The binder covers a largely hydrophobic surface on neighbouring helices of the bacterial protein GrpE, where leucine, isoleucine, valine and phenylalanine side chains lie among a few polar ones. It is a 65-residue minibinder that meets this surface with two helices.

Target sequence: MERNKQKNENKAATTIEVENLETERKDSNRGASPASSEEKTNEYLELLRRVKADFDNYRKRVQAEQSKLFDQVRAEFSKQLLPILDDLERLLESPGEDHQIREGAKIICQNLRDVLTTAGVESFAAVGDTFDPNIHEAIGVEHTTPELEGKIIELWQKGYRFKDKLLRPAKVKVGVKKGENINEKI

Starting binder: VSLKSIAKKTKTPLKKYKKIIKKLAKMDNDDDDEKKKKKRKYIRELMSMASDLASIFLSLLRLAQ

Here is the predicted structure of the unmutated complex.
């Protein structure tokens, strides 16, 4: 009695529930109901959010590429100015040049230095610095006291860097211990 | 203003500069008045080109902002 009662109740309840739920859902969903319109609106909003995200990512990528290009152009153009600045500075160190020429060269040198500084280009290397083969090029050596061993004795050409990038190594003369072989860099 | 336009503007001054440097390297440091006058002319030309290149580079920096 108990098995048959439970089986009949479950079978009848299941049949009625399924028919009622299917009928109600079909009728409710077939009409142009607010729920159907809201689902379509949410689909469009999700699509718009995805399109916006893709566009924002594209825009960020383009901006990053443009920034890299400008950095490369600044670095390359600065490299081309460095020999010109060297030549003018060498002219200012040379005795016997016309006063008018020297004054003009001073102004132009300062203008070039200011432009390079504004671009983010910095000079480096000074007499007394410890020689570093990563940023300095030894063009000669000099027998010195122990205090100056491995130090820059003379600056022949300034080094330059742009941000963390080496544009040009400094050309220097380095102090060496008395009796060392001095033919290494010449 | 474009990067190609700026690169084009620098090409001629840089080419001229290199030619004048080679000419100056061949000139003796003589007392000859003709050579001294010619040397001073080339030095003034170099200074003019350096000033032009500084102006072009300043224009490039304004573009990069």

Binder helix 1 runs along the target from Leu69 to Asp87, while helix 2 reaches both that stretch and the one from Ile101 to Ala119. Residues numbered above 65 always belong to the target. However plausible, all structures and binding effects here are computed rather than measured.

## Variant 1: position 58

The substitution is tryptophan in place of Leu58, a helix 2 residue that only grazes target Val115. Swapping it in is predicted to make a far stronger binder. The indole lies against Asp114, Val115 and Thr118 and hydrogen-bonds to Asn111, probably covering surface that leucine cannot reach. This becomes the running best.

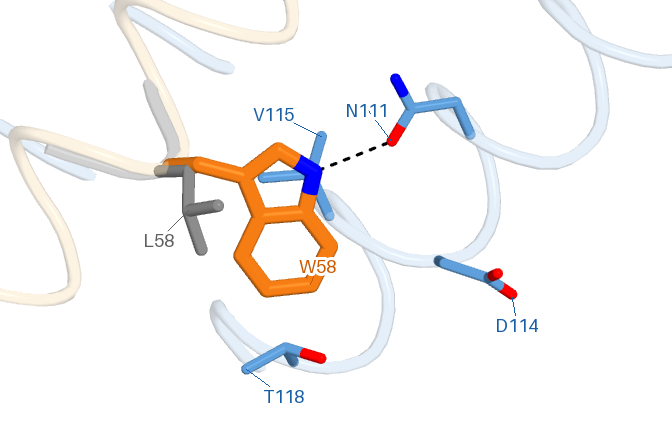
Tryptophan in place of Leu58 by target Asn111, Asp114, Val115 and Thr118, with the old side chain gray, the new one orange and target residues blue. Only one of the repeated predictions is pictured each time, with dashes for its possible hydrogen bonds; the description keeps to bonds found in a majority of the models.

## Variant 2: position 17

Phenylalanine goes in place of Tyr17, which extends from helix 1 to rest on target Ile84 and hydrogen-bond to Asp87. In silico, affinity declines sharply relative to the running best. No reliable bound structure emerges, but only the hydroxyl is removed, suggesting that its bond to Asp87 matters.

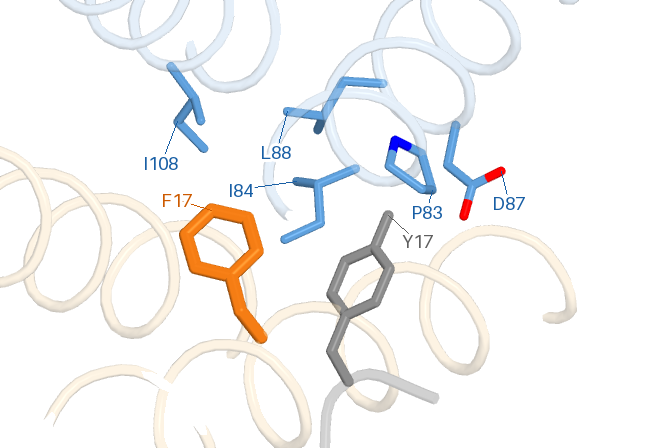
Phenylalanine in place of Tyr17, near target Pro83, Ile84 and Asp87.

## Variant 3: position 53

This variant has tyrosine in place of Leu53, a helix 2 contact for target Leu81. It is likely a wash. Tyrosine touches Phe77, Gln80, Leu81 and Ile84 and hydrogen-bonds to Gln80 and the Phe77 backbone. Contacts lost elsewhere, with Ile101 and Leu112, may cancel the gain. Leucine stays.

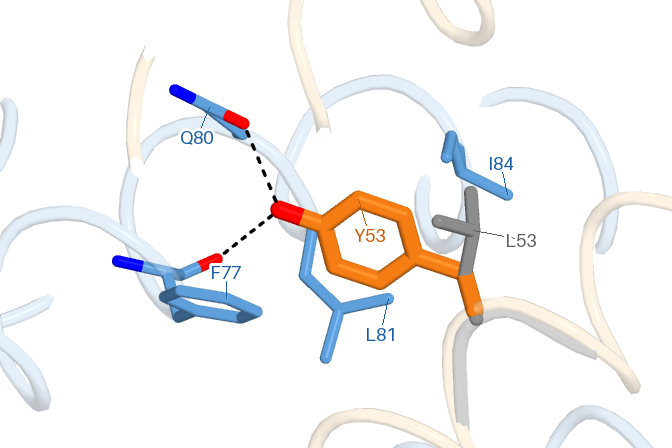
Tyrosine in place of Leu53, among target Phe77, Gln80, Leu81 and Ile84.

## Variant 4: positions 17 and 58

Phenylalanine in place of Tyr17 comes with arginine in place of Trp58. The old residues hydrogen-bond to target Asp87 and Asn111, respectively. The computed verdict is greatly reduced binding, with no dependable placement on the target. Phenylalanine alone already causes a large loss, so the arginine cannot be judged.

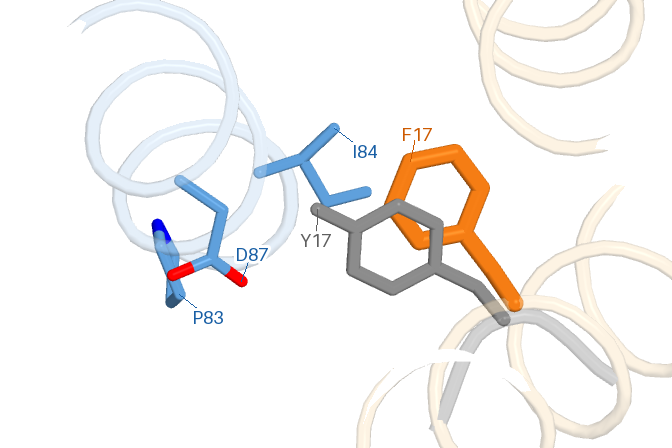
Phenylalanine in place of Tyr17, overlaid on the earlier design's pose by target Pro83, Ile84 and Asp87.

## Variant 5: position 3

Lysine goes in place of Leu3, which touches target Leu69 and Val73 from the start of helix 1. The swap is expected to leave an equally good binder. Lysine lies against Glu76 instead, suggesting that this end of the helix can trade one contact for another. It is not kept.

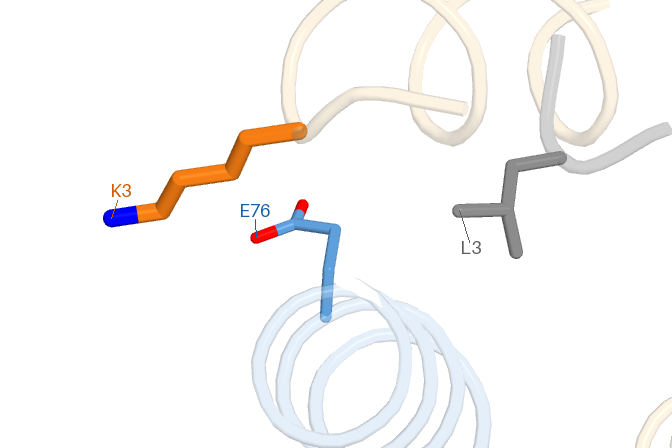
Lysine in place of Leu3 by target Glu76, with the old binder overlaid on the new pose.

## Variant 6: position 40

The substitution is glutamate in place of Arg40, on helix 2 against target Asp98 and Ile101. Modelled affinity falls far below that of the running best, and the bound arrangement is uncertain. A reasonable inference is that the reversed charge is repelled by the target loop carrying Glu97 and Asp98.

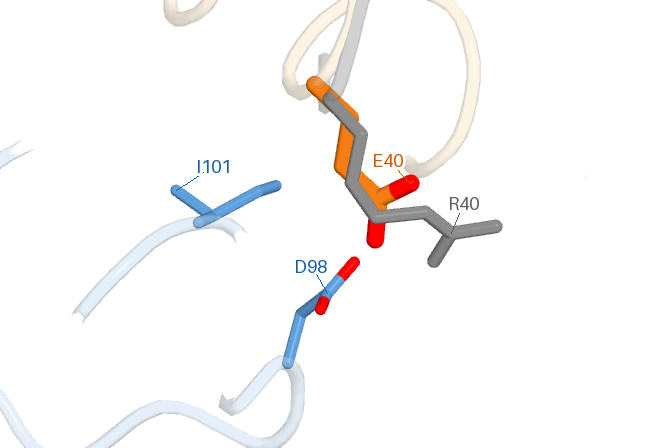
Glutamate in place of Arg40, beside target Asp98 and Ile101.

## Variant 7: position 53

Here phenylalanine stands in place of Leu53, the neighbour of target Leu81. This is likely a major setback, and no trustworthy complex is obtained. Size alone is a poor explanation, since tyrosine is tolerated. Perhaps a ring here has a cost that tyrosine's hydrogen bonds repay.

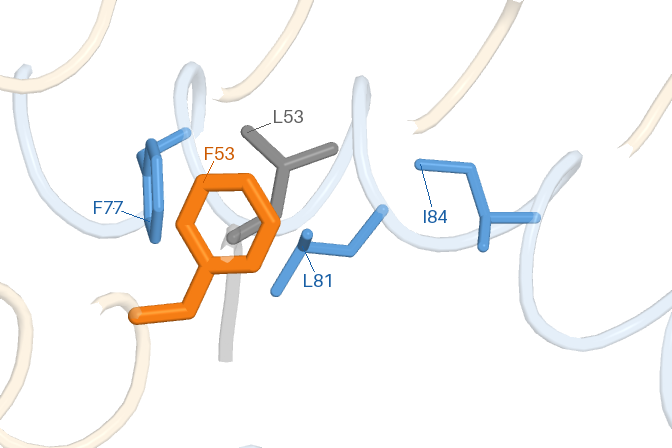
Phenylalanine in place of Leu53, near target Phe77, Leu81 and Ile84.

## Variant 8: positions 21 and 47

This variant pairs phenylalanine in place of Ile21 with glutamate in place of Met47. Ile21, on helix 1, touches target Asp87, while Met47, on helix 2, nestles among Ile101, Gly104, Ala105 and Ile108. The predicted verdict is much weaker binding, without a settled pose. Burying a charge in that nonpolar patch is a plausible cause, though the two substitutions are not separated.

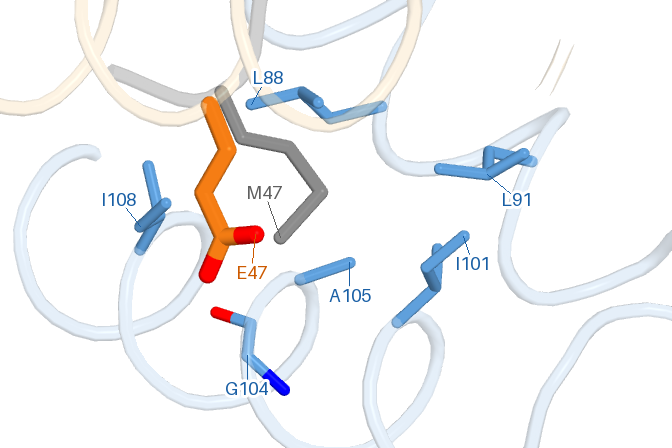
Glutamate in place of Met47, overlaid on the earlier design's pose by target Ile101, Gly104, Ala105 and Ile108.

## Variant 9: position 7

Phenylalanine goes in place of Ala7, a helix 1 residue with no persistent target contact. Swapping it in is predicted to leave a far weaker binder. There is no reliable complex to inspect, but a rigid ring may crowd the approach of helix 1 to the target.

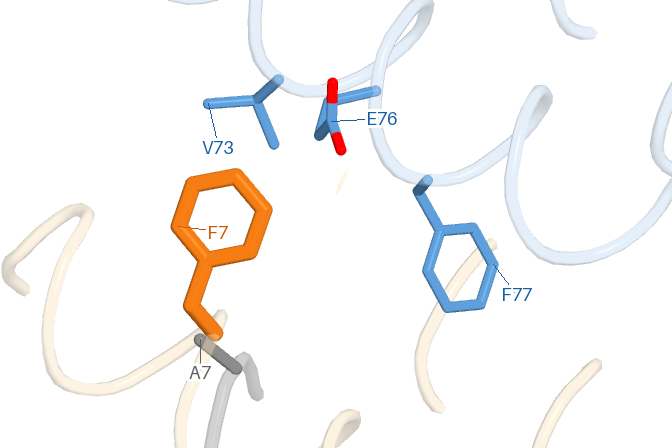
Phenylalanine in place of Ala7, near target Val73, Glu76 and Phe77.

## Variant 10: positions 6 and 14

Helix 1 receives leucine in place of Ile6, which brushes target Phe77, and glutamate in place of Leu14, which rests on Gln80. In silico, affinity is on par with the running best. Leucine only skims Val73, as glutamate does Gln80, so both positions seem peripheral. Neither substitution is kept.

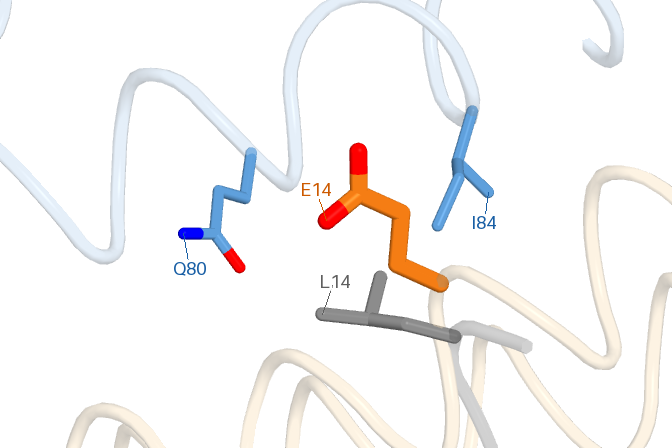
Glutamate in place of Leu14, near target Gln80 and Ile84.

## Variant 11: positions 3 and 14

Methionine in place of Leu3 accompanies arginine in place of Leu14. The first leucine touches target Leu69 and Val73, the second Gln80. The pair is likely a wash. Methionine meets Gln72, Val73 and Glu76, and arginine hydrogen-bonds to Gln80, perhaps too near the rim to add much. Both leucines stay.

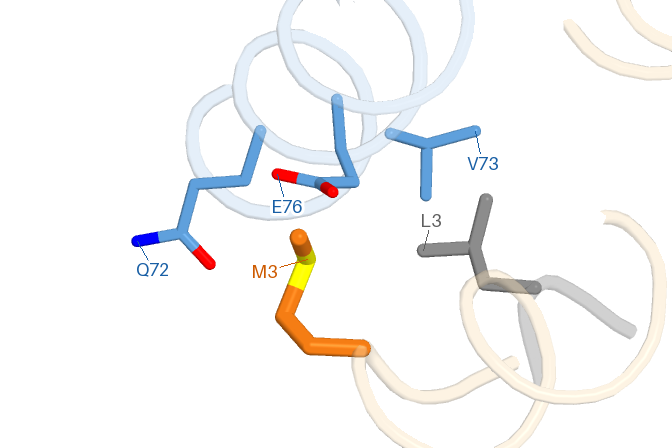
Methionine in place of Leu3 by target Gln72, Val73 and Glu76, with the old binder overlaid on the new pose.

## Variant 12: position 54

The substitution is methionine in place of Ala54, on helix 2 facing target Leu112. The computed verdict is greatly reduced binding. Methionine reaches Asn111, Leu112 and Val115, but binder Ile43 and Met47 lose Ile101, and Ser51 loses Ile108. The longer side chain may wedge the helix away from the target.

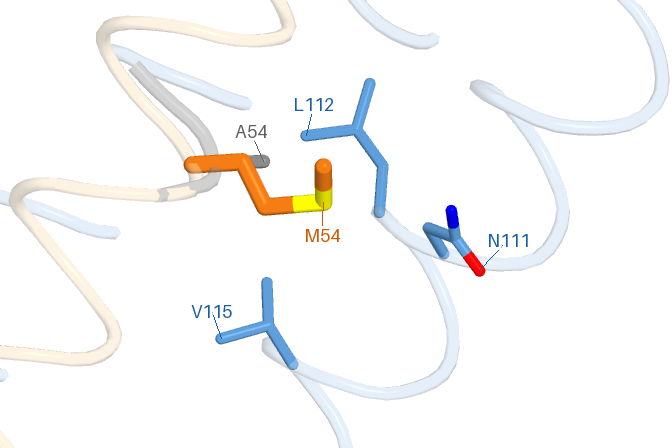
Methionine in place of Ala54, against target Asn111, Leu112 and Val115.

## Variant 13: position 47

Glutamine goes in place of Met47, which occupies the patch between target Ile101 and Ile108. This swap is expected to leave a much weaker binder, and its position on the target is unresolved. Glutamine is close to methionine in size, so polarity is the probable problem, as suspected for glutamate.

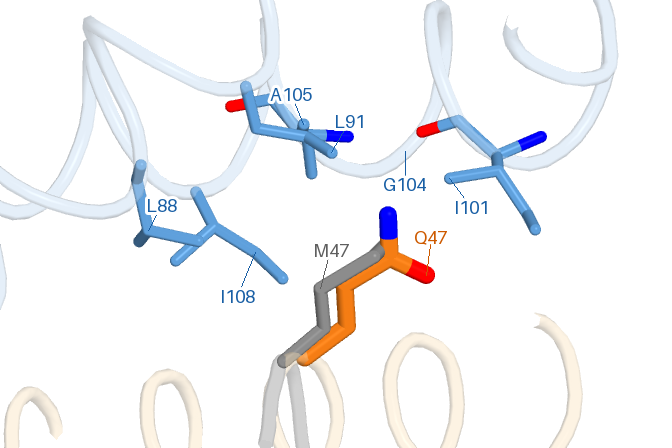
Glutamine in place of Met47, overlaid on the earlier design's pose by target Ile101, Gly104, Ala105 and Ile108.

## Variant 14: position 7

This variant has glutamine in place of Ala7, which lacks a steady partner on the target. In silico, affinity improves over the running best. Glutamine makes no lasting contact either, so the contacts do not explain the gain. It joins Trp58 in the new running best.

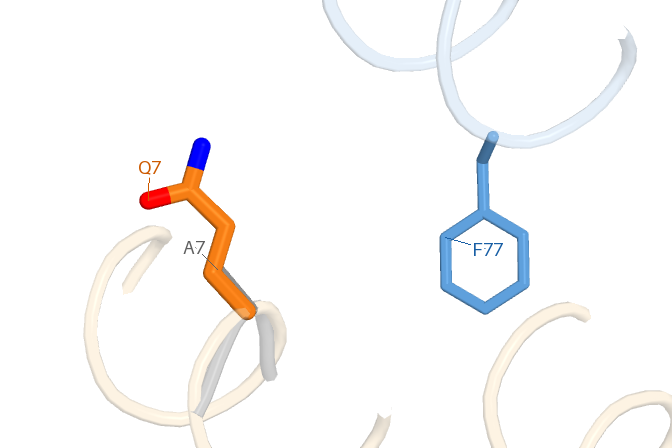
Glutamine in place of Ala7, near target Phe77.

## Variant 15: position 50

Valine goes in place of Ala50, a helix 2 residue lightly touching target Ile84, Leu88, Ile108 and Leu112. This is likely a setback. Valine presses on Ile84, Ile108 and Leu112, while binder Ile6, Ile43 and Ser51 each lose a contact. The space may be too tight for a branched side chain, and alanine stays.

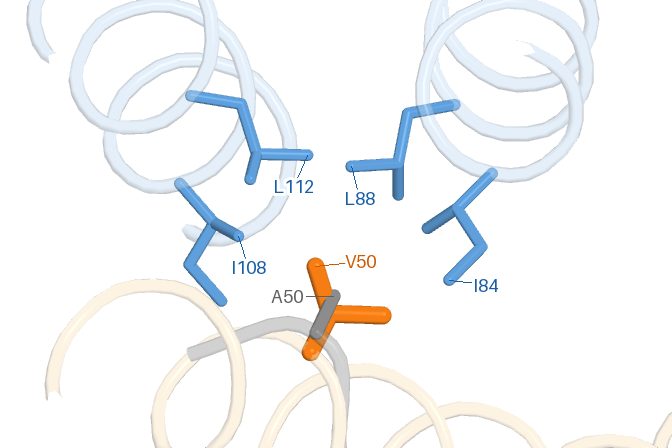
Valine in place of Ala50, among target Ile84, Leu88, Ile108 and Leu112.

## Variant 16: positions 10 and 64

Phenylalanine in place of Thr10 comes with methionine in place of Ala64. Thr10, on helix 1, touches target Phe77, and Ala64, near the end of helix 2, touches Phe70. The predicted verdict is greatly improved binding. Phe10 spreads over Phe77, Gln80 and Leu81, and Met64 over Phe70, Val73 and Arg74. Binder Gln7 and Leu60 gain contact with Phe77 as Ile6 and Ile56 lose it. Broader hydrophobic burial probably helps, though neither substitution can be credited alone. Both are kept.

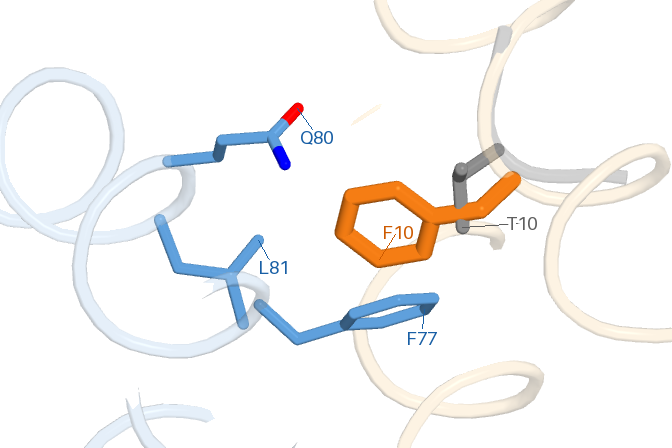
Phenylalanine in place of Thr10, against target Phe77, Gln80 and Leu81.

## The overall best

The best design carries Gln7, Phe10, Trp58 and Met64. It is predicted to bind far better than the starting binder, with a confidently modelled interface.

Final binder: VSLKSIQKKFKTPLKKYKKIIKKLAKMDNDDDDEKKKKKRKYIRELMSMASDLASIFWSLLRLMQ

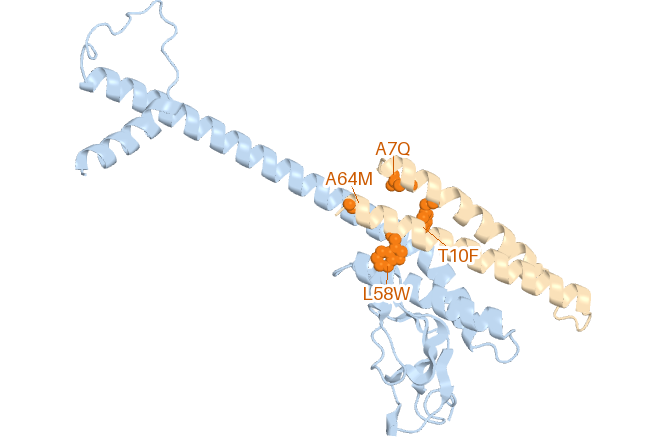
The whole final complex, with the target pale blue, the binder pale orange and side chains that differ from the start as orange spheres.

## What GrpE wants from a binder

The predictions favor broad hydrophobic coverage with well-placed hydrogen bonds. On the binder, that means tryptophan at 58 reaching target Asn111, tyrosine at 17 bonding to Asp87, a nonpolar methionine at 47, and arginine at 40 beside the acidic loop. Phenylalanine at 10 and methionine at 64 are favored as a pair, and glutamine at 7 for reasons that remain unclear. Binder Ile43, Phe57, Leu60 and Leu61 also supply hydrophobic contact, though no variant tests them. Positions 3, 6 and 14 tolerate the substitutions tried, and 53 accepts leucine or tyrosine.

The predictions disfavor losing the hydroxyl at 17, a negative charge at 40, a polar side chain at 47, and phenylalanine at 7 or 53. They also favor keeping alanine at 50 and 54, where the larger residues tried gain local contacts but lose others along the interface.